# Minibinder design against a YheU family protein

Target, a YheU family protein (possibly one domain of it): MSGRFIEVPYRMLPADTLDALLEGFVTREGYDTTDEGEGMTAWVRELKRQLERGELLIAHDLQTESTEVMTLAQWRAFGRELADDEEEG

Starting design, a 91-residue minibinder: SRLRRLLRELERIIAEFLRRYRGGEGDPEDLLREYKRQVRAAYDLFERIDEEEGLSEEEIEEAMYLLAELRATIITADIEIRRAKRAAANQ

The target site combines strand residues (Ile6, His60, Glu65, Thr67), loop residues (Val8, Leu13, Leu62) and helical residues (Met12, Asp16, Thr17, Ala20). Helix 3 of the binder supplies most of the starting contacts, with additions from helix 2. All structures and binding effects here are computed, and none is measured. Swaps always refer to the binder.

Variant 1. The calculation disfavors p.Lys36Leu/p.Asp50Asn relative to the starting design. No reliable complex emerges. Binder Lys36, on helix 2, lay against target Glu65, while Asp50 had no lasting contact. Leucine removes a positive charge beside an acid, a plausible but untested cause.

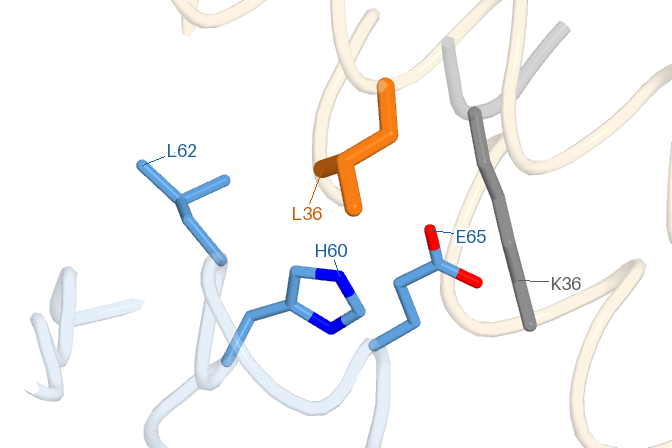
The p.Lys36Leu swap near target His60, Leu62 and Glu65, with the old side chain gray, the new one orange and target residues blue. These views use one predicted model apiece and draw its polar contacts as dashes; the text goes by what most predictions agree on, which may be fewer bonds.

Variant 2. The combination p.Arg40Trp/p.Tyr43Met/p.Arg83Phe is disfavored, and its placement is uncertain. Binder Tyr43 had covered target Ile6 and Leu62, Arg40 had grazed target Leu62, and Arg83 had brushed target Asp16 and Ala20. Replacing charged, flexible side chains with aromatic rings may suit these edges poorly.

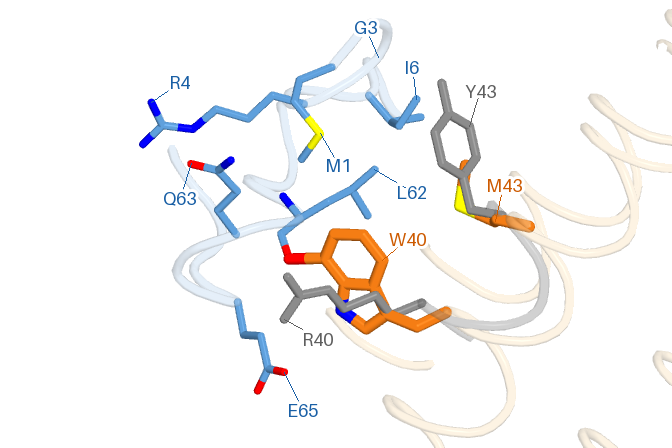
Swaps p.Arg40Trp/p.Tyr43Met near target Ile6, Leu62 and Glu65.

Variant 3. With p.Tyr43Thr/p.Glu69Val/p.Ala72Trp, the calculation prefers the starting design. It cannot settle on a binding arrangement. Threonine shortens the binder side chain that reached target Ile6 and Leu62. On helix 3, Ala72 touched target Met12 and Glu69 skimmed it, so tryptophan may demand more room than exists.

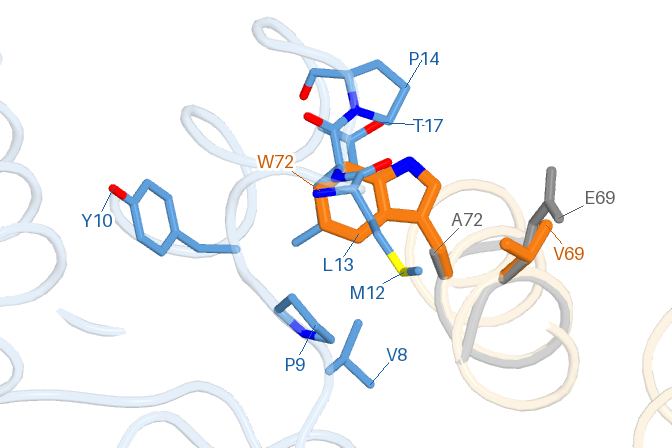
Swaps p.Ala72Trp/p.Glu69Val, overlaid on the earlier pose, near target Met12, Leu13 and Pro14.

Variant 4. The pair p.Ala68Met/p.Glu69Asp is also disfavored. Binder Ala68 sat directly against target Met12, with Glu69 at the margin. Methionine adds length where the helix already approaches closely, and aspartate is a poorer helix former than glutamate. Either could explain why the complex becomes uncertain.

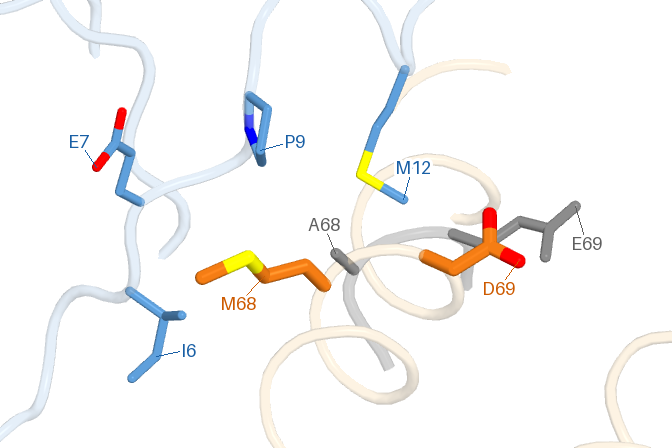
Swaps p.Ala68Met/p.Glu69Asp near target Ile6, Pro9 and Met12.

Variant 5. The calculation goes against p.Ala68Val/p.Glu69Val/p.Ile79Leu. No dependable docking is found. Adjacent valines put branched side chains, which helices accommodate less readily, beside target Met12. Leucine also reshapes binder position 79, where isoleucine met target Thr17, Ala20 and Leu21.

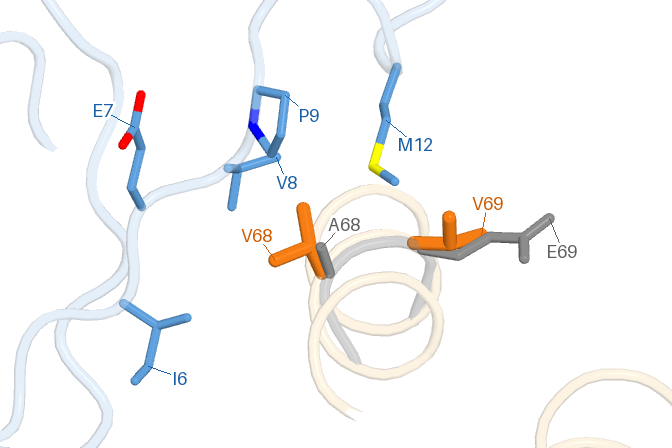
Swaps p.Ala68Val/p.Glu69Val, overlaid on the earlier pose, near target Val8, Pro9 and Met12.

Variant 6. Next, p.Met64Arg/p.Ile75Leu is disfavored, with no trustworthy complex. Binder Ile75 nestled among target Val8, Leu13 and Thr67, and leucine keeps its hydrophobicity but moves the branch point. Shape may matter there, although arginine also brings charge to a position that lightly touched target Ile6.

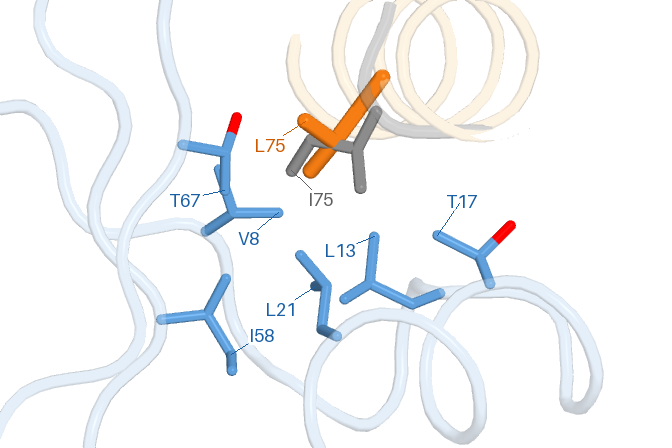
The p.Ile75Leu swap near target Val8, Leu13 and Thr67.

Variant 7. The starting design is favored over p.Lys36Phe/p.Ala68Leu. The variant has no well-defined position on the target. Phenylalanine cannot complement target Glu65 as lysine can, and leucine enlarges the alanine facing target Met12, so both charge and crowding are possible causes.

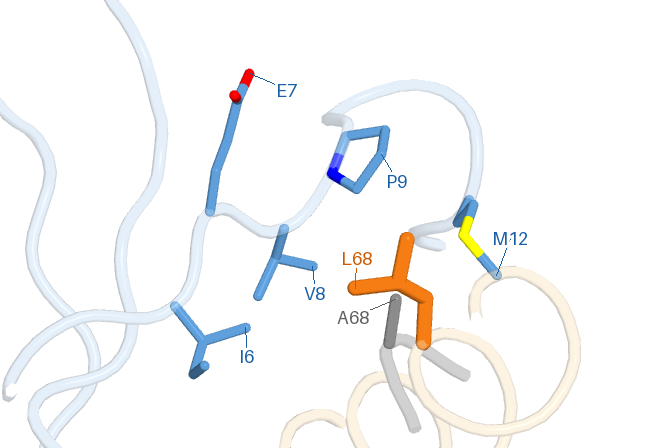
The p.Ala68Leu swap near target Val8, Pro9 and Met12.

Variant 8. For p.Asp50Asn/p.Ala68Glu/p.Arg83Tyr, the calculation is unfavorable. The docking is again unresolved. Glutamate puts bulk and charge against nonpolar target Met12, and tyrosine removes a positive charge near target Asp16. Binder Asp50 had no persistent contact to lose.

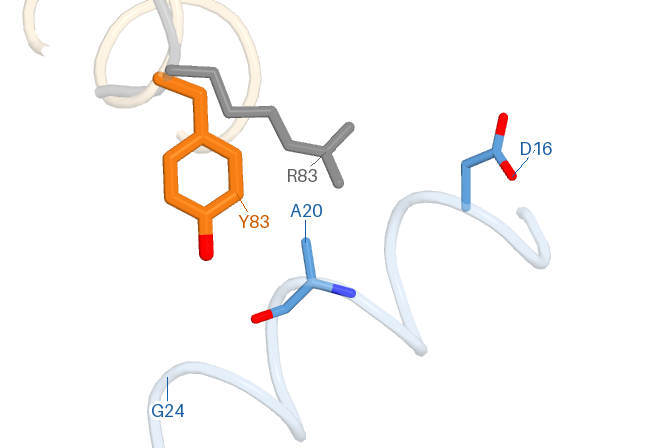
The p.Arg83Tyr swap, overlaid on the earlier pose, near target Asp16 and Ala20.

Variant 9. The set p.Lys36Gln/p.Tyr43Glu/p.Met64Phe is disfavored and yields no credible complex. Glutamate is probably a poor replacement for the ring that lay on hydrophobic target Ile6 and Leu62. However, glutamine also neutralizes the binder beside target Glu65, and phenylalanine adds rigid bulk near target Ile6.

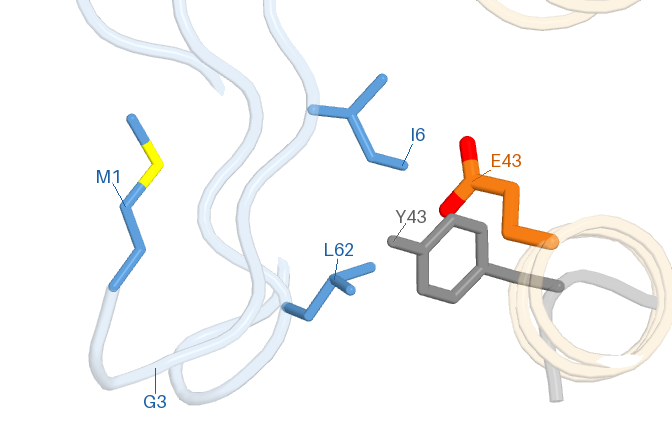
The p.Tyr43Glu swap near target Gly3, Ile6 and Leu62.

Variant 10. The calculation disfavors p.Lys36Ala/p.Asp44Ser/p.Asp50Glu. Its binding mode is undetermined. Neither binder aspartate held a regular contact, which makes the loss of lysine beside target Glu65 the most direct suspect. Effects on helix 2 itself remain possible.

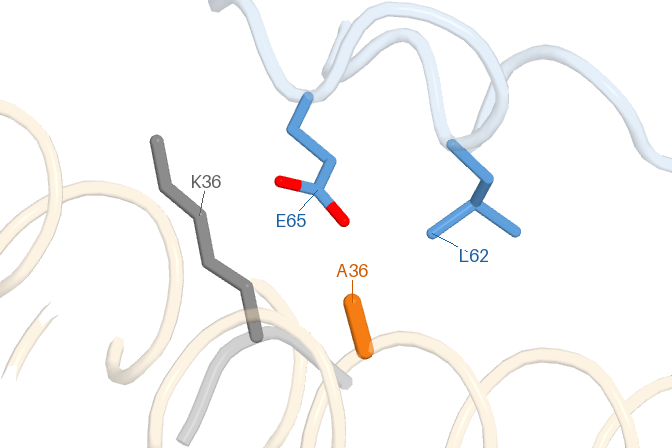
The p.Lys36Ala swap near target Leu62 and Glu65.

Variant 11. The pair p.Tyr43His/p.Ile79His is strongly favored by the calculation and becomes the best design so far. Binder His43 keeps target Leu62 but gives up Ile6, and His79 keeps target Thr17 but gives up Ala20 and Leu21. Elsewhere, binder Met64 settles against target Ile6 and Arg83 forms a salt bridge with target Asp16. Binder Lys36 loosens from target Glu65, Arg71 leaves target Val8, and Thr76 loses its hydrogen bond to target Thr17. A polar ring may suit the partly polar surface around target Thr17, but the contacts do not explain so large a gain or show which swap supplies it.

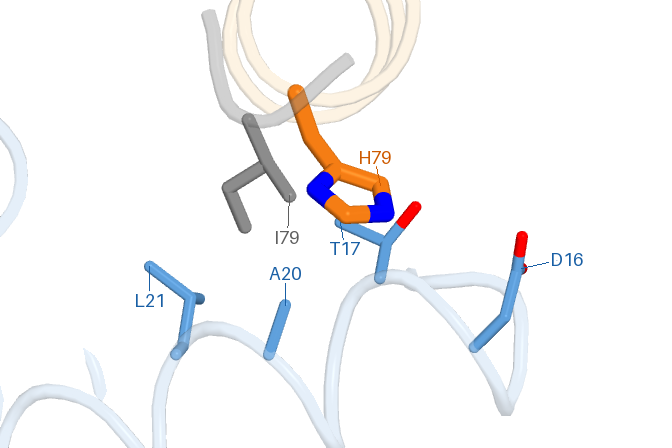
The p.Ile79His swap near target Asp16, Thr17, Ala20 and Leu21.

Variant 12. Added to the histidine pair, p.Lys36Tyr/p.Glu47Tyr is strongly disfavored. The complex can no longer be placed with confidence. Binder Lys36 had only grazed target Glu65, and Glu47 target Ser2. Large rings may fit badly at these formerly charged edges of helix 2, though such light contacts reveal little.

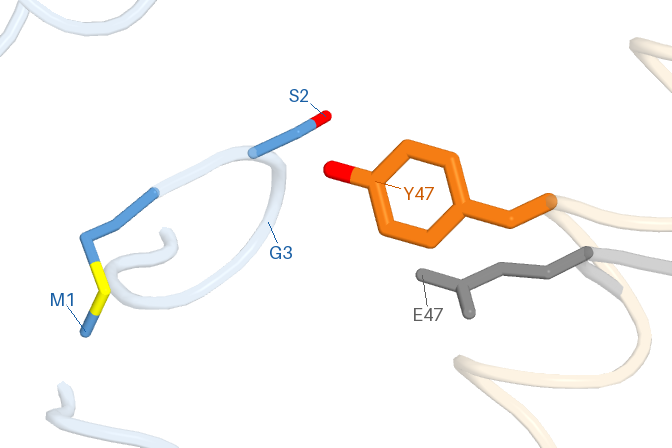
The p.Glu47Tyr swap near target Met1, Ser2 and Gly3.

Variant 13. The calculation favors p.Asp50Asn/p.Ile60Met/p.Arg71Ala, and all three swaps are carried forward with the histidines. Binder positions 50 and 60 stay clear of the target. Arg71 had rested on target His60 and Leu62, whereas Ala71 meets target Ile6 and His60. Binder Leu67 takes over from Met64 at target Ile6, Ile74 reaches target His60, and His79 adds target Asp16. Binder Lys36 now forms a salt bridge with target Glu65. Trimming the arginine may let helix 3 seat more closely, but that swap is never tested alone.

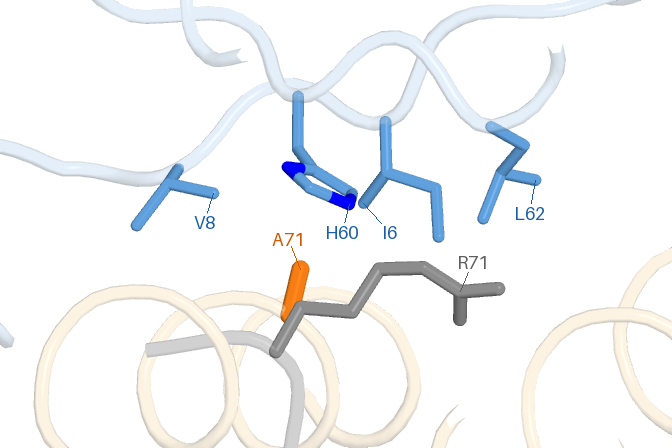
The p.Arg71Ala swap near target Ile6, Val8, His60 and Leu62.

Variant 14. Against this new best design, p.Lys36Leu/p.Met64Glu is disfavored. The salt bridge to target Glu65 gives way to faint leucine contacts with target His60 and Glu65, and binder Ala71 loses target His60. Binder Glu64 reaches target Met1 from a previously unengaged position, apparently without compensating.

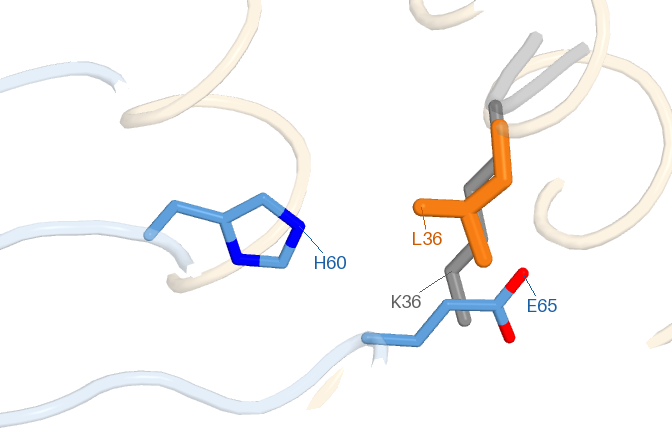
The p.Lys36Leu swap near target His60 and Glu65.

Variant 15. The calculation also comes down against p.Lys36Leu/p.Ile81Val. Binder Leu36 lies against target Glu65 but cannot pair with its charge. Binder Ala71 parts from target His60, and His79 from target Asp16. Since position 81 stays off the interface, the missing salt bridge is the likelier cause.

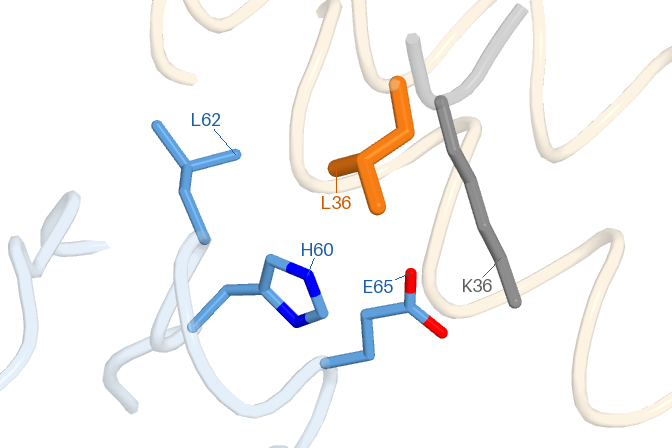
The p.Lys36Leu swap near target His60, Leu62 and Glu65.

Variant 16. With p.His43Tyr/p.Leu45Glu/p.His79Asn, the calculation is essentially indifferent, and the best design so far is kept. Binder Tyr43 retains target Ile6 and Leu62 while trading target Gly3 for Arg4. Asn79 keeps target Thr17 but drops Asp16 and Ala20, and position 45 makes no stable contact. Neither histidine seems indispensable here, although opposing effects could cancel.

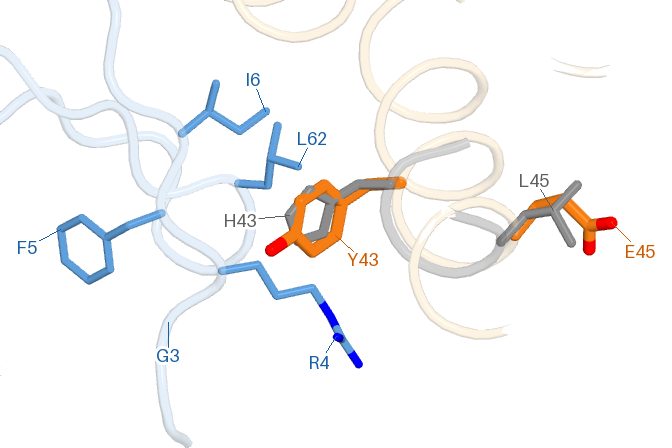
Swaps p.His43Tyr/p.Leu45Glu near target Arg4, Ile6 and Leu62.

Variant 17. The combination p.Tyr21Phe/p.Lys36Leu/p.Met64Glu is disfavored by the calculation. Binder positions 21, on helix 1, and 64 are out of contact before and after. Leu36 again replaces the salt bridge to target Glu65 with simple packing. The recurring setback with different partner swaps supports a role for the charge.

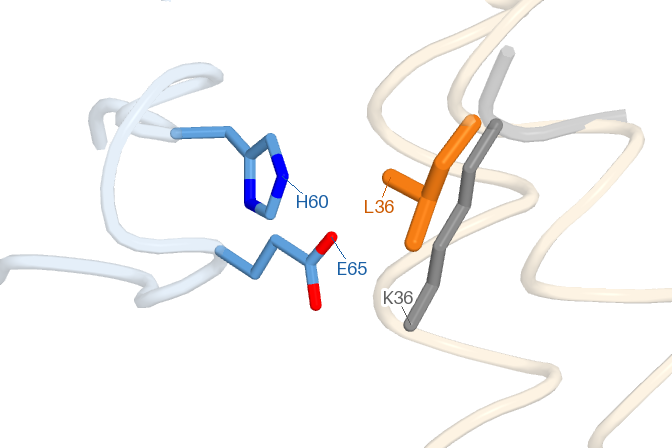
The p.Lys36Leu swap beside target His60 and Glu65.

Variant 18. The best design so far is favored over p.Glu69Trp/p.Ile74His. Binder Glu69 had been resting on target Met12, which the larger tryptophan only brushes. His74 still meets target His60, but with a polar ring in place of an aliphatic side chain. Either change could worsen the fit.

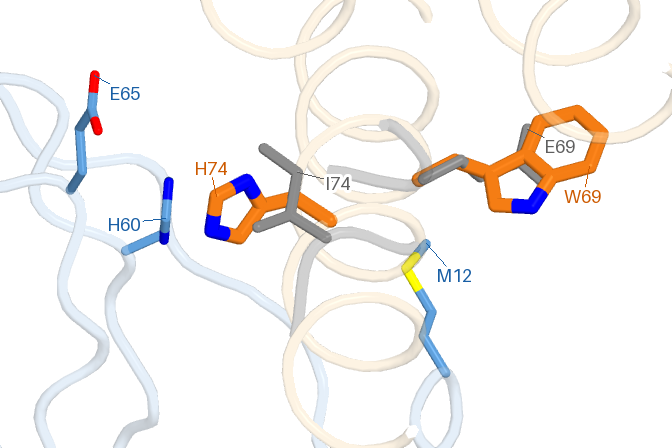
Swaps p.Ile74His/p.Glu69Trp near target Met12, His60 and Glu65.

Variant 19. The calculation strongly disfavors p.Glu47His/p.Ala72Leu. Binder Glu47 had skimmed target Met1, Ser2 and Gly3, whereas His47 lies against Gly3 and hydrogen-bonds to its backbone. Binder Leu72 keeps the alanine's contact with target Met12 and adds Leu13. These added contacts do not explain the result, though crowding at position 72 would also fit the earlier tryptophan variant.

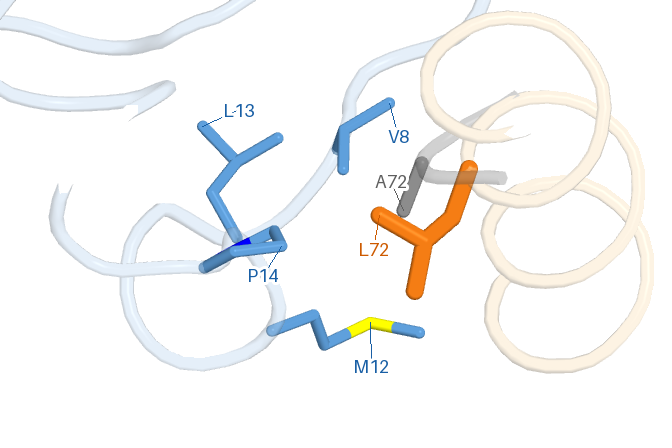
The p.Ala72Leu swap near target Val8, Met12, Leu13 and Pro14.

The best design overall is variant 13, carrying p.Tyr43His/p.Asp50Asn/p.Ile60Met/p.Arg71Ala/p.Ile79His. The calculation strongly favors it over the start and models its interface with confidence.

Final sequence: SRLRRLLRELERIIAEFLRRYRGGEGDPEDLLREYKRQVRAAHDLFERINEEEGLSEEEMEEAMYLLAELAATIITADHEIRRAKRAAANQ

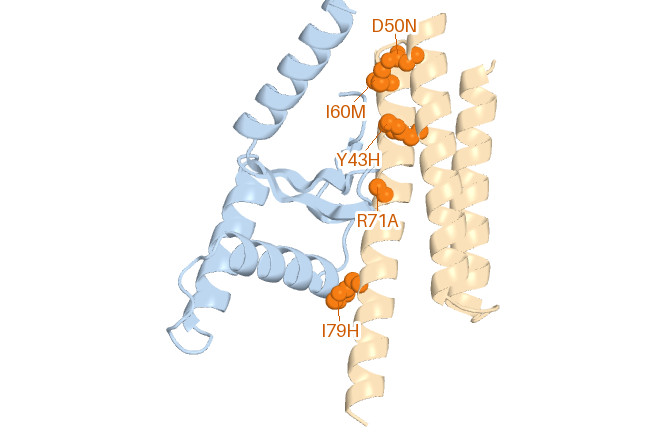
The whole final complex, with the target pale blue, the binder pale orange and side chains that differ from the start as orange spheres.

Because swaps always come in groups, the preferences for single positions are inferences. The predictions favor a closely fitted helix 3, with small side chains at binder positions 68 and 72 against target Met12, and alanine at 71 against target Ile6 and His60. Around these, hydrophobic binder Leu67 meets target Ile6, Ile74 meets target His60, and Ile75 sits among target Val8, Leu13 and Thr67. Binder Tyr65 and Glu69 flank target Met12, and Thr76 touches target Pro14. At binder position 79, beside target Thr17, a polar residue appears suitable, either histidine or possibly asparagine.

On helix 2, the predictions favor a ring at position 43, histidine or tyrosine, over target Ile6 and Leu62. They also favor positive charge facing target Glu65, which forms salt bridges with both binder Lys36 and Arg40 in the final model. Binder Glu51 remains close to target Glu86, a possible repulsion that no variant tests.

The changes to avoid, on these predictions, are removing the charge at binder position 36, enlarging Ala68 or Ala72, and placing aromatic rings at 47. Every variant containing one of them is disfavored, even when it gains contacts.